User: How does the starting antibody Fv sit on its target, a DUF5004 domain-containing protein from Butyricimonas?

Target: MKYIYTLFLVIMAFWGCQDVKIGCLDVNNAEYMPDTMLVRKELGVIQDDWNIVRQDRMRLKVKAPWVTNQIQGVIGTAPIQYSLYDVTATDGGDAEVFKKELKVRGGGILEMPFLPESPNGRYTVSLKVEAEEYSAIIENVFTFVIRQR

Starting design: VH: DVQLQESGPSLVKPSQTLSLTCSVTGDFDEDEFWSWIRKFPGNRLEYMGYVAYKGHTYYNPSLKSRISITRDTSKNQYYLDLNSVTTEDTATYYCANDPFDYWGQGTLVTVSA VL: DIVLTQSPATLSVTPGNSVSLSCRASQSVYFFFHWYQQKSHESPRLLIKYIEKRDSGIPSRFRGRGRGTRFRLSINSVETEDFGMYFCQQLQGDPVTFGGGTKLEIK

Predicted starting complex, target first:
Amino acid sequence: MKYIYTLFLVIMAFWGCQDVKIGCLDVNNAEYMPDTMLVRKELGVIQDDWNIVRQDRMRLKVKAPWVTNQIQGVIGTAPIQYSLYDVTATDGGDAEVFKKELKVRGGGILEMPFLPESPNGRYTVSLKVEAEEYSAIIENVFTFVIRQR
Amino acid sequence: DVQLQESGPSLVKPSQTLSLTCSVTGDFDEDEFWSWIRKFPGNRLEYMGYVAYKGHTYYNPSLKSRISITRDTSKNQYYLDLNSVTTEDTATYYCANDPFDYWGQGTLVTVSA
Amino acid sequence: DIVLTQSPATLSVTPGNSVSLSCRASQSVYFFFHWYQQKSHESPRLLIKYIEKRDSGIPSRFRGRGRGTRFRLSINSVETEDFGMYFCQQLQGDPVTFGGGTKLEIK
């Protein structure tokens, strides 16, 4: 009697352990540094800052996209996959146009085209992060500001 | 396309001014920037500065008190002047556009007494 | 100044093998990052611009990648013409700076 219940409990514990997840994912300290990017549609018009003059000139010559740093502070079991969760648009923006143009690359690198069709405005990005058996949402983690100048 | 050619003396005495000319030929636009870069013995590269076709300049802060980069757009020539040279200014000097997809052949300048 | 640290300083390889060269920046340089090749007695040649974009006429065996402060140049199946110096460059900061170089030489 006693050993029958013990064997049954051990069997039930093994069936419950079949749902044990492998690995980890922690996004509590996830951030970009910097966490905002200014995208300017008219390049080469600012002439009083040599870094802007040089950078605009380089971007114009090759039509270079606007590319962020890698996200920092994501801890988890490799491989870690990043995808777009949502975009909130303010200040006249259009989130649906922006979502069509935004690329999410490895390491959480975000990319917008050289001359976006997205309207001028403010676009706040939320990401989905996945590890083997885990996922998380990082809300409002990066902002693109698109303006004419 | 664009071709660049450096010219000037190969030997300069200490305390003198090193003066080089970059002659540019080919098809370029008025938005081009023309840079000087040098390579020291031991393969260290240093960006020295630029002059824009339209005249504004930038100089590496490490050289700012000694360097002048000027232009003559009627001749398509761009000039480097480096004052008060020492033996540590011995290097191969290159001119290039910005962002450096066309380079001159380079000219070795030796600073020696 | 933004410091670029290239490693290794020298890389010996038998032609036909593949190699990877590293460049680390002291702070983020975003996409303002280029690779140059310089063979003996020649001028520097732009290889890879903006981290990963091959310049015109550069063979597809040259590939750039990177993120944040860490960048790599890969050369698949090294050819005898590939031996020489390789320099990384950042154009984000003031001044523009170069790495100390990696010498690729025949084993």

Model: Its loops gather around the target's helical stretch from W50 to V62, with further light-chain contacts near N69. All structures and binding outcomes here are computed, not measured. Numbering is sequential along each chain, and residues without a heavy-chain or light-chain label are the target's.

User: Light-chain F32 rests against Q55 and M58. What does F to E at position 32 do?

Model: It is predicted to be damaging. No reliable pose emerges, perhaps because a charge suits the nonpolar M58 poorly.

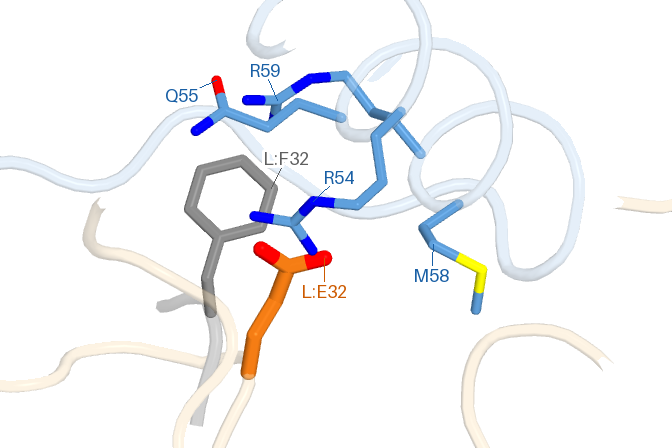
Light-chain F to E at position 32 near Q55 and M58, with the old side chain gray, the new orange and target residues blue. Here and below, any dashes link polar atoms that lie close in one sampled model; the text follows the consensus of the predictions, so the two can differ.

User: And light-chain S to T at position 28, which hydrogen-bonds to N69?

Model: This is predicted to be tolerated, with no real change, so the start remains the running best. Threonine also leans on N69 and keeps the bond, presumably through its hydroxyl.

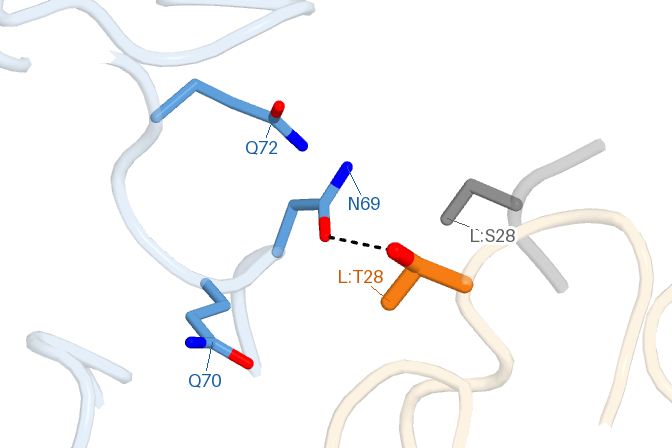
Light-chain S to T at position 28, near N69 and Q70.

User: Light-chain L91 touches M58 and bonds to R54 through backbone, while light-chain V96 touches R54. What about L to W at position 91 with V to Y at position 96?

Model: The pair is predicted to be damaging. The complex becomes uncertain, possibly because the large rings crowd the helix.

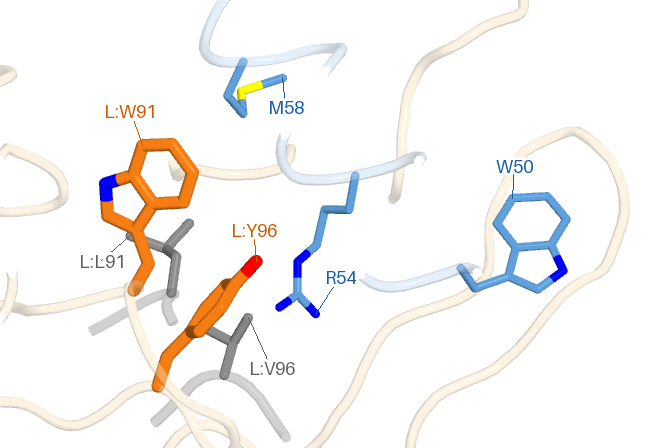
Light-chain L to W at position 91 and V to Y at position 96, near R54 and M58.

User: What of heavy-chain Y to H at position 58, which lies against target W50?

Model: Histidine is predicted to be tolerated, about level with the running best, and is not kept. It still meets W50 and adds a hydrogen bond, suggesting either ring serves.

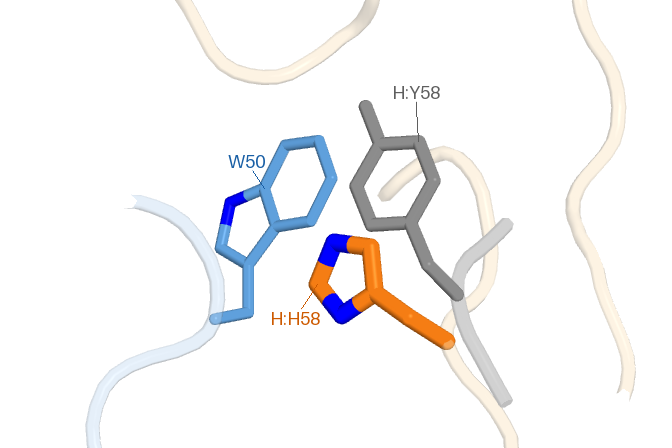
Heavy-chain Y to H at position 58, beside target W50.

User: Suppose that residue goes Y to K at position 58, alongside light-chain F to D at position 32 and Y to K at position 50. Light-chain Y50 covers M58 and V62.

Model: That design is predicted to be damaging, and has no dependable pose. Trading three rings for charges probably costs packing, though no single replacement can be blamed.

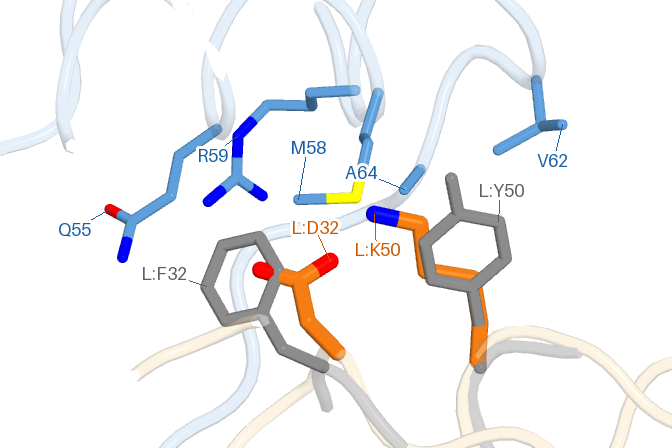
Light-chain F to D at position 32 and Y to K at position 50, overlaid on the earlier pose near M58 and V62.

User: How about heavy-chain Y to K at position 50, which contacts target W50, with light-chain F to Q at position 32, over Q55 and M58?

Model: Together they are predicted to be damaging. Placement is again unclear, and lost aromatic packing is a plausible cause.

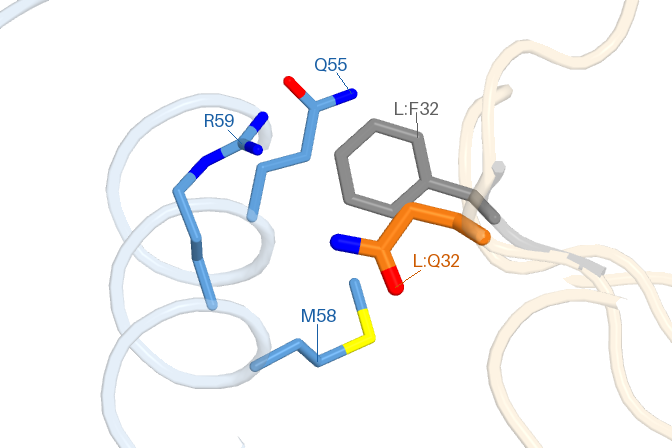
Light-chain F to Q at position 32, overlaid on the earlier pose near Q55 and M58.

User: Heavy-chain P99 touches M58. What follows from P to N at position 99, plus light-chain V to G at position 96, beside R54?

Model: The predicted effect is damaging, with no convincing pose. Both replacements shed nonpolar surface and may loosen their loops.

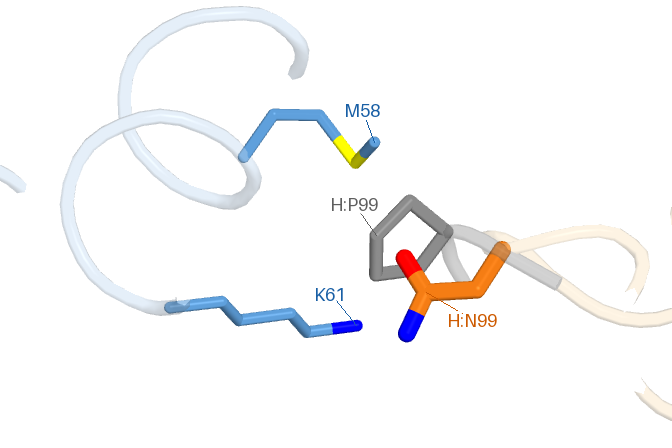
Heavy-chain P to N at position 99, near M58 and K61.

User: Consider heavy-chain F to R at position 33, with light-chain S to G at position 28 and F to I at position 31. The old residues meet V53 and R57, N69, and R59 and A64, respectively.

Model: This combination is predicted to be damaging. Its contacts cannot be trusted, but repulsion between the new arginine and R57 is one possibility.

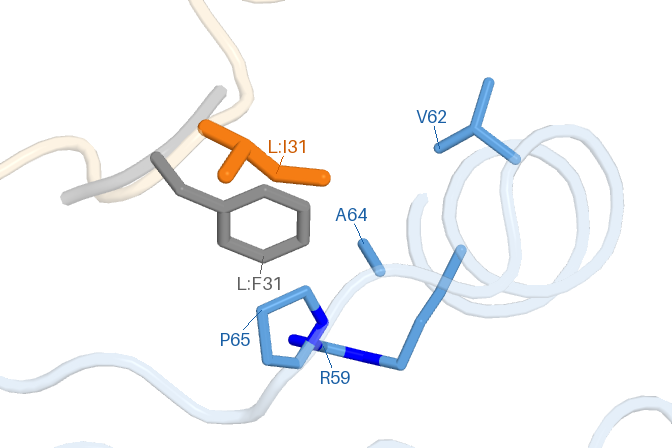
Light-chain F to I at position 31, near R59 and A64.

User: What about heavy-chain Y to F at position 53, which has no steady contact, and P to Y at position 99, over M58?

Model: The pair is predicted to be strongly advantageous and becomes the running best. Heavy-chain Y99 spans R57, M58 and K61, while heavy-chain F53 has no steady partner and heavy-chain D98 loses a backbone bond to R57. The tyrosine's broader coverage may explain the gain, though neither replacement is tested alone.

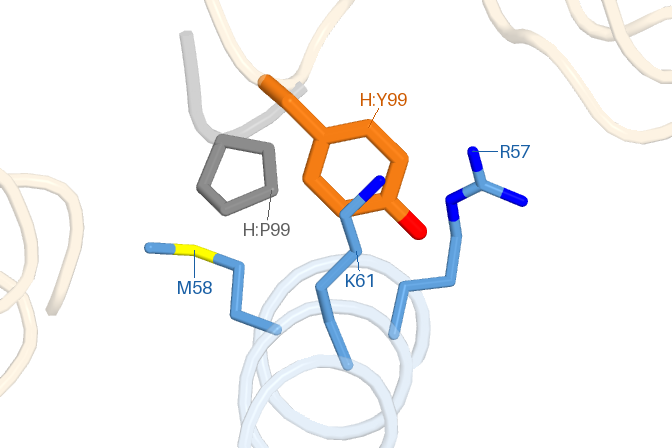
Heavy-chain P to Y at position 99, near R57, M58 and K61.

User: Heavy-chain Y50 now only grazes target W50 and V53. How does Y to F at position 50 fare?

Model: Removing the hydroxyl is predicted to be damaging. Phenylalanine meets W50, but heavy-chain H56 leaves W50 and light-chain F31 leaves R59, suggesting a shifted fit.

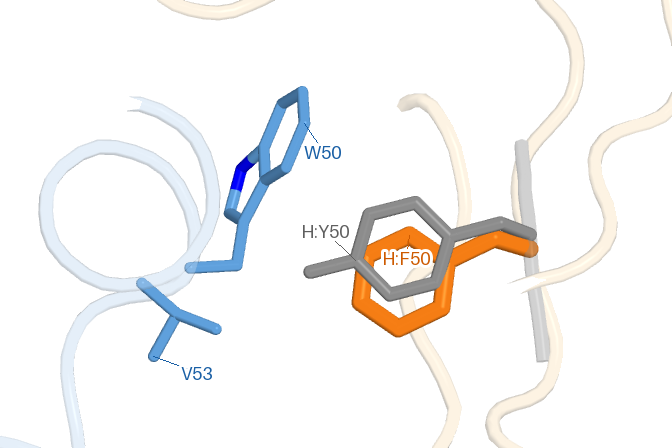
Heavy-chain Y to F at position 50, near target W50 and V53.

User: And light-chain F to E at position 31, currently against M58, R59 and A64?

Model: It is predicted to be severely damaging, leaving no credible pose. Despite R59's positive charge, this patch seems to need a nonpolar partner.

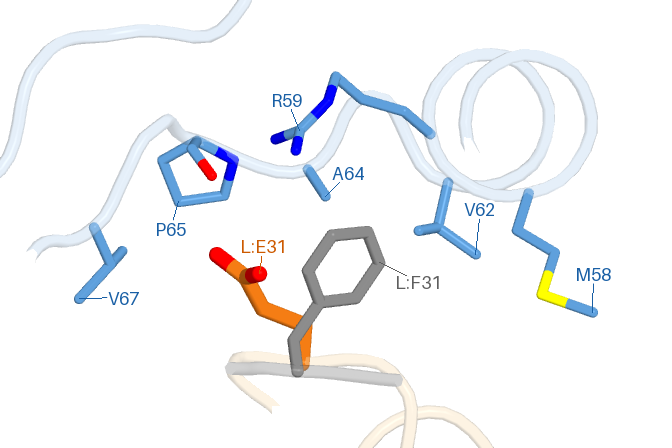
Light-chain F to E at position 31, near M58, R59 and A64.

User: Take heavy-chain Y to Q at position 99, spanning R57, M58 and K61, with light-chain Y to W at position 50, covering M58 and V62.

Model: The design is predicted to be very damaging. Glutamine loses R57, tryptophan adds A64, and salt bridges form to K61, while light-chain links to R59 and R54 are lost. The gains apparently cannot replace the fit of one or both tyrosines.

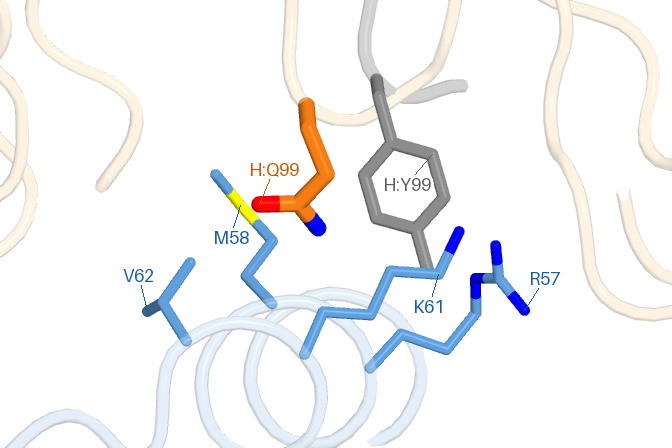
Heavy-chain Y to Q at position 99, near R57, M58 and K61.

User: Heavy-chain D98 forms a salt bridge with R57. What does D to E at position 98 do?

Model: Glutamate is predicted to be advantageous and joins the running best. It keeps the bridge and also lies along R57. Its extra reach may outweigh the loss of heavy-chain Y99's contact with R57 and of light-chain hydrogen bonds to R54 and Q55.

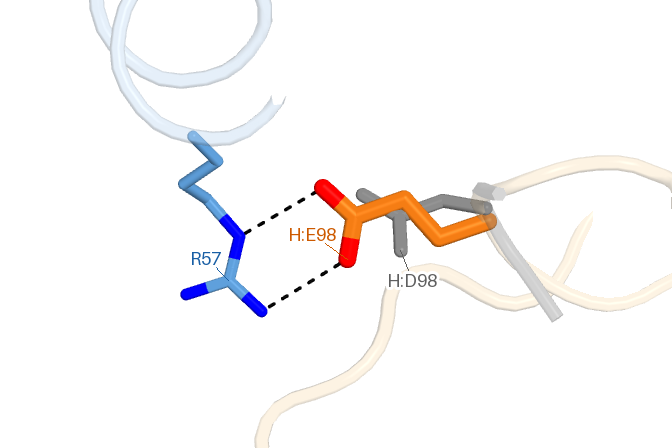
Heavy-chain D to E at position 98, beside R57.

User: What about light-chain Y to H at position 30, now touching M37?

Model: This is predicted to be highly damaging. Histidine meets V67 and hydrogen-bonds to N69 and the T68 backbone, but light-chain S28 loses N69, and some heavy-chain packing on W50 and R54 disappears. The new bonds may draw the binder out of position.

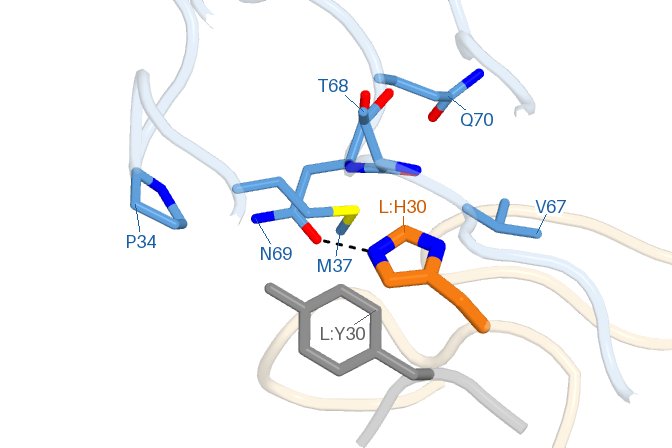
Light-chain Y to H at position 30, near M37, T68 and N69.

User: Suppose heavy-chain K to D at position 54 accompanies light-chain K to I at position 53 and G to S at position 93. Neither lysine has a steady contact, and the glycine skims N51 and R54.

Model: The set is predicted to be advantageous, and all three carry forward. Aspartate meets W50, isoleucine meets V62, and serine still only skims its neighbors. Added packing and less positive charge facing a basic helix could both help, but their shares are unknown.

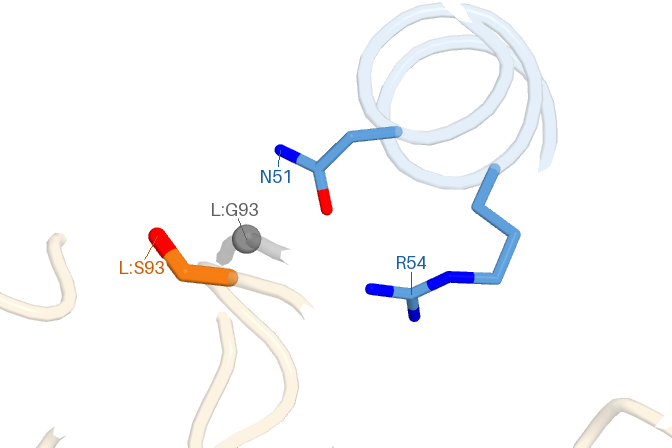
Light-chain G to S at position 93, near N51 and R54.

User: Heavy-chain F33 sits against W50, R54 and R57. How about F to W at position 33?

Model: Tryptophan is predicted to be strongly damaging. It adds V53, but heavy-chain F53 loses R57 and light-chain Q92 loses a backbone bond to N51, so its bulk probably displaces neighbors.

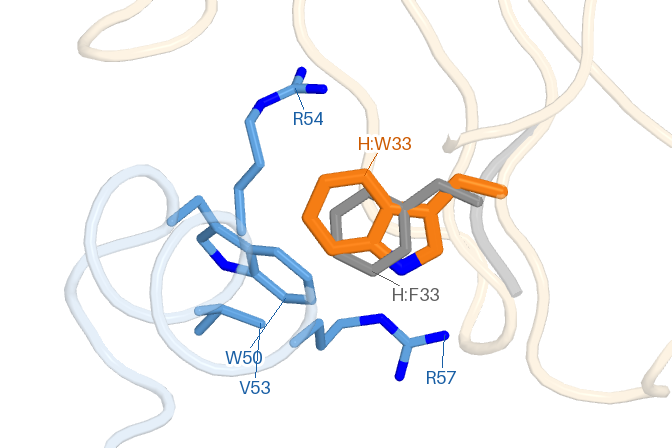
Heavy-chain F to W at position 33, near W50, V53, R54 and R57.

User: And light-chain Y to H at position 50, over M58 and V62?

Model: The replacement is predicted to be severely damaging. Histidine touches the same residues, so the contacts do not explain the drop.

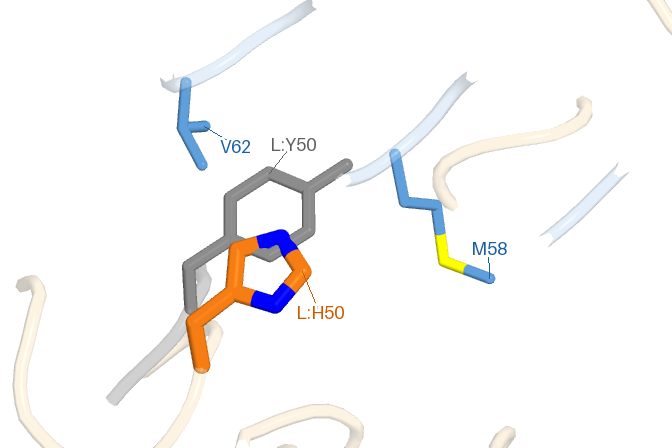
Light-chain Y to H at position 50, near M58 and V62.

User: Which design is best overall?

Model: It combines heavy-chain F53, D54, E98 and Y99 with light-chain I53 and S93, and is predicted to bind far better than the start.

Final design: VH: DVQLQESGPSLVKPSQTLSLTCSVTGDFDEDEFWSWIRKFPGNRLEYMGYVAFDGHTYYNPSLKSRISITRDTSKNQYYLDLNSVTTEDTATYYCANEYFDYWGQGTLVTVSA VL: DIVLTQSPATLSVTPGNSVSLSCRASQSVYFFFHWYQQKSHESPRLLIKYIEIRDSGIPSRFRGRGRGTRFRLSINSVETEDFGMYFCQQLQSDPVTFGGGTKLEIK

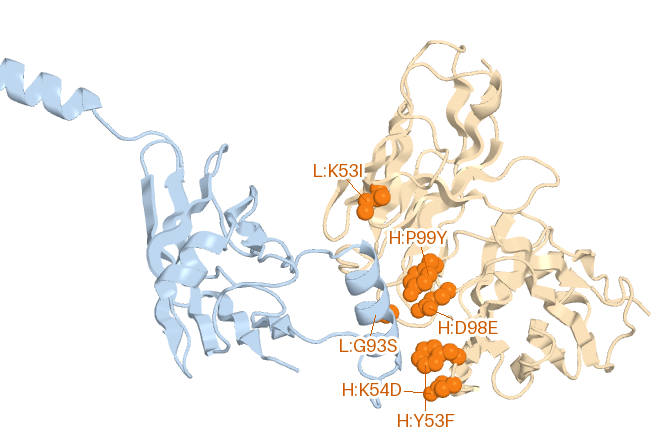
The final complex, with the target pale blue, the binder pale orange and side chains that differ from the start as orange spheres.

User: What does this target want from a binder?

Model: The predictions favor aromatic and nonpolar cover from M58 to A64, supplied by light-chain F31, F32 and Y50, heavy-chain Y99 and perhaps light-chain I53. At R57 they prefer the longer acid, heavy-chain E98. Around W50 and R54 they favor keeping heavy-chain F33 and Y50, and near N69, light-chain Y30 and a small hydroxyl side chain at light-chain position 28.

They disfavor exchanging the central rings for charges, enlarging heavy-chain F33, or putting histidine at light-chain position 30 or 50. Extra contacts alone do not ensure better predicted binding, especially when existing ones are disturbed.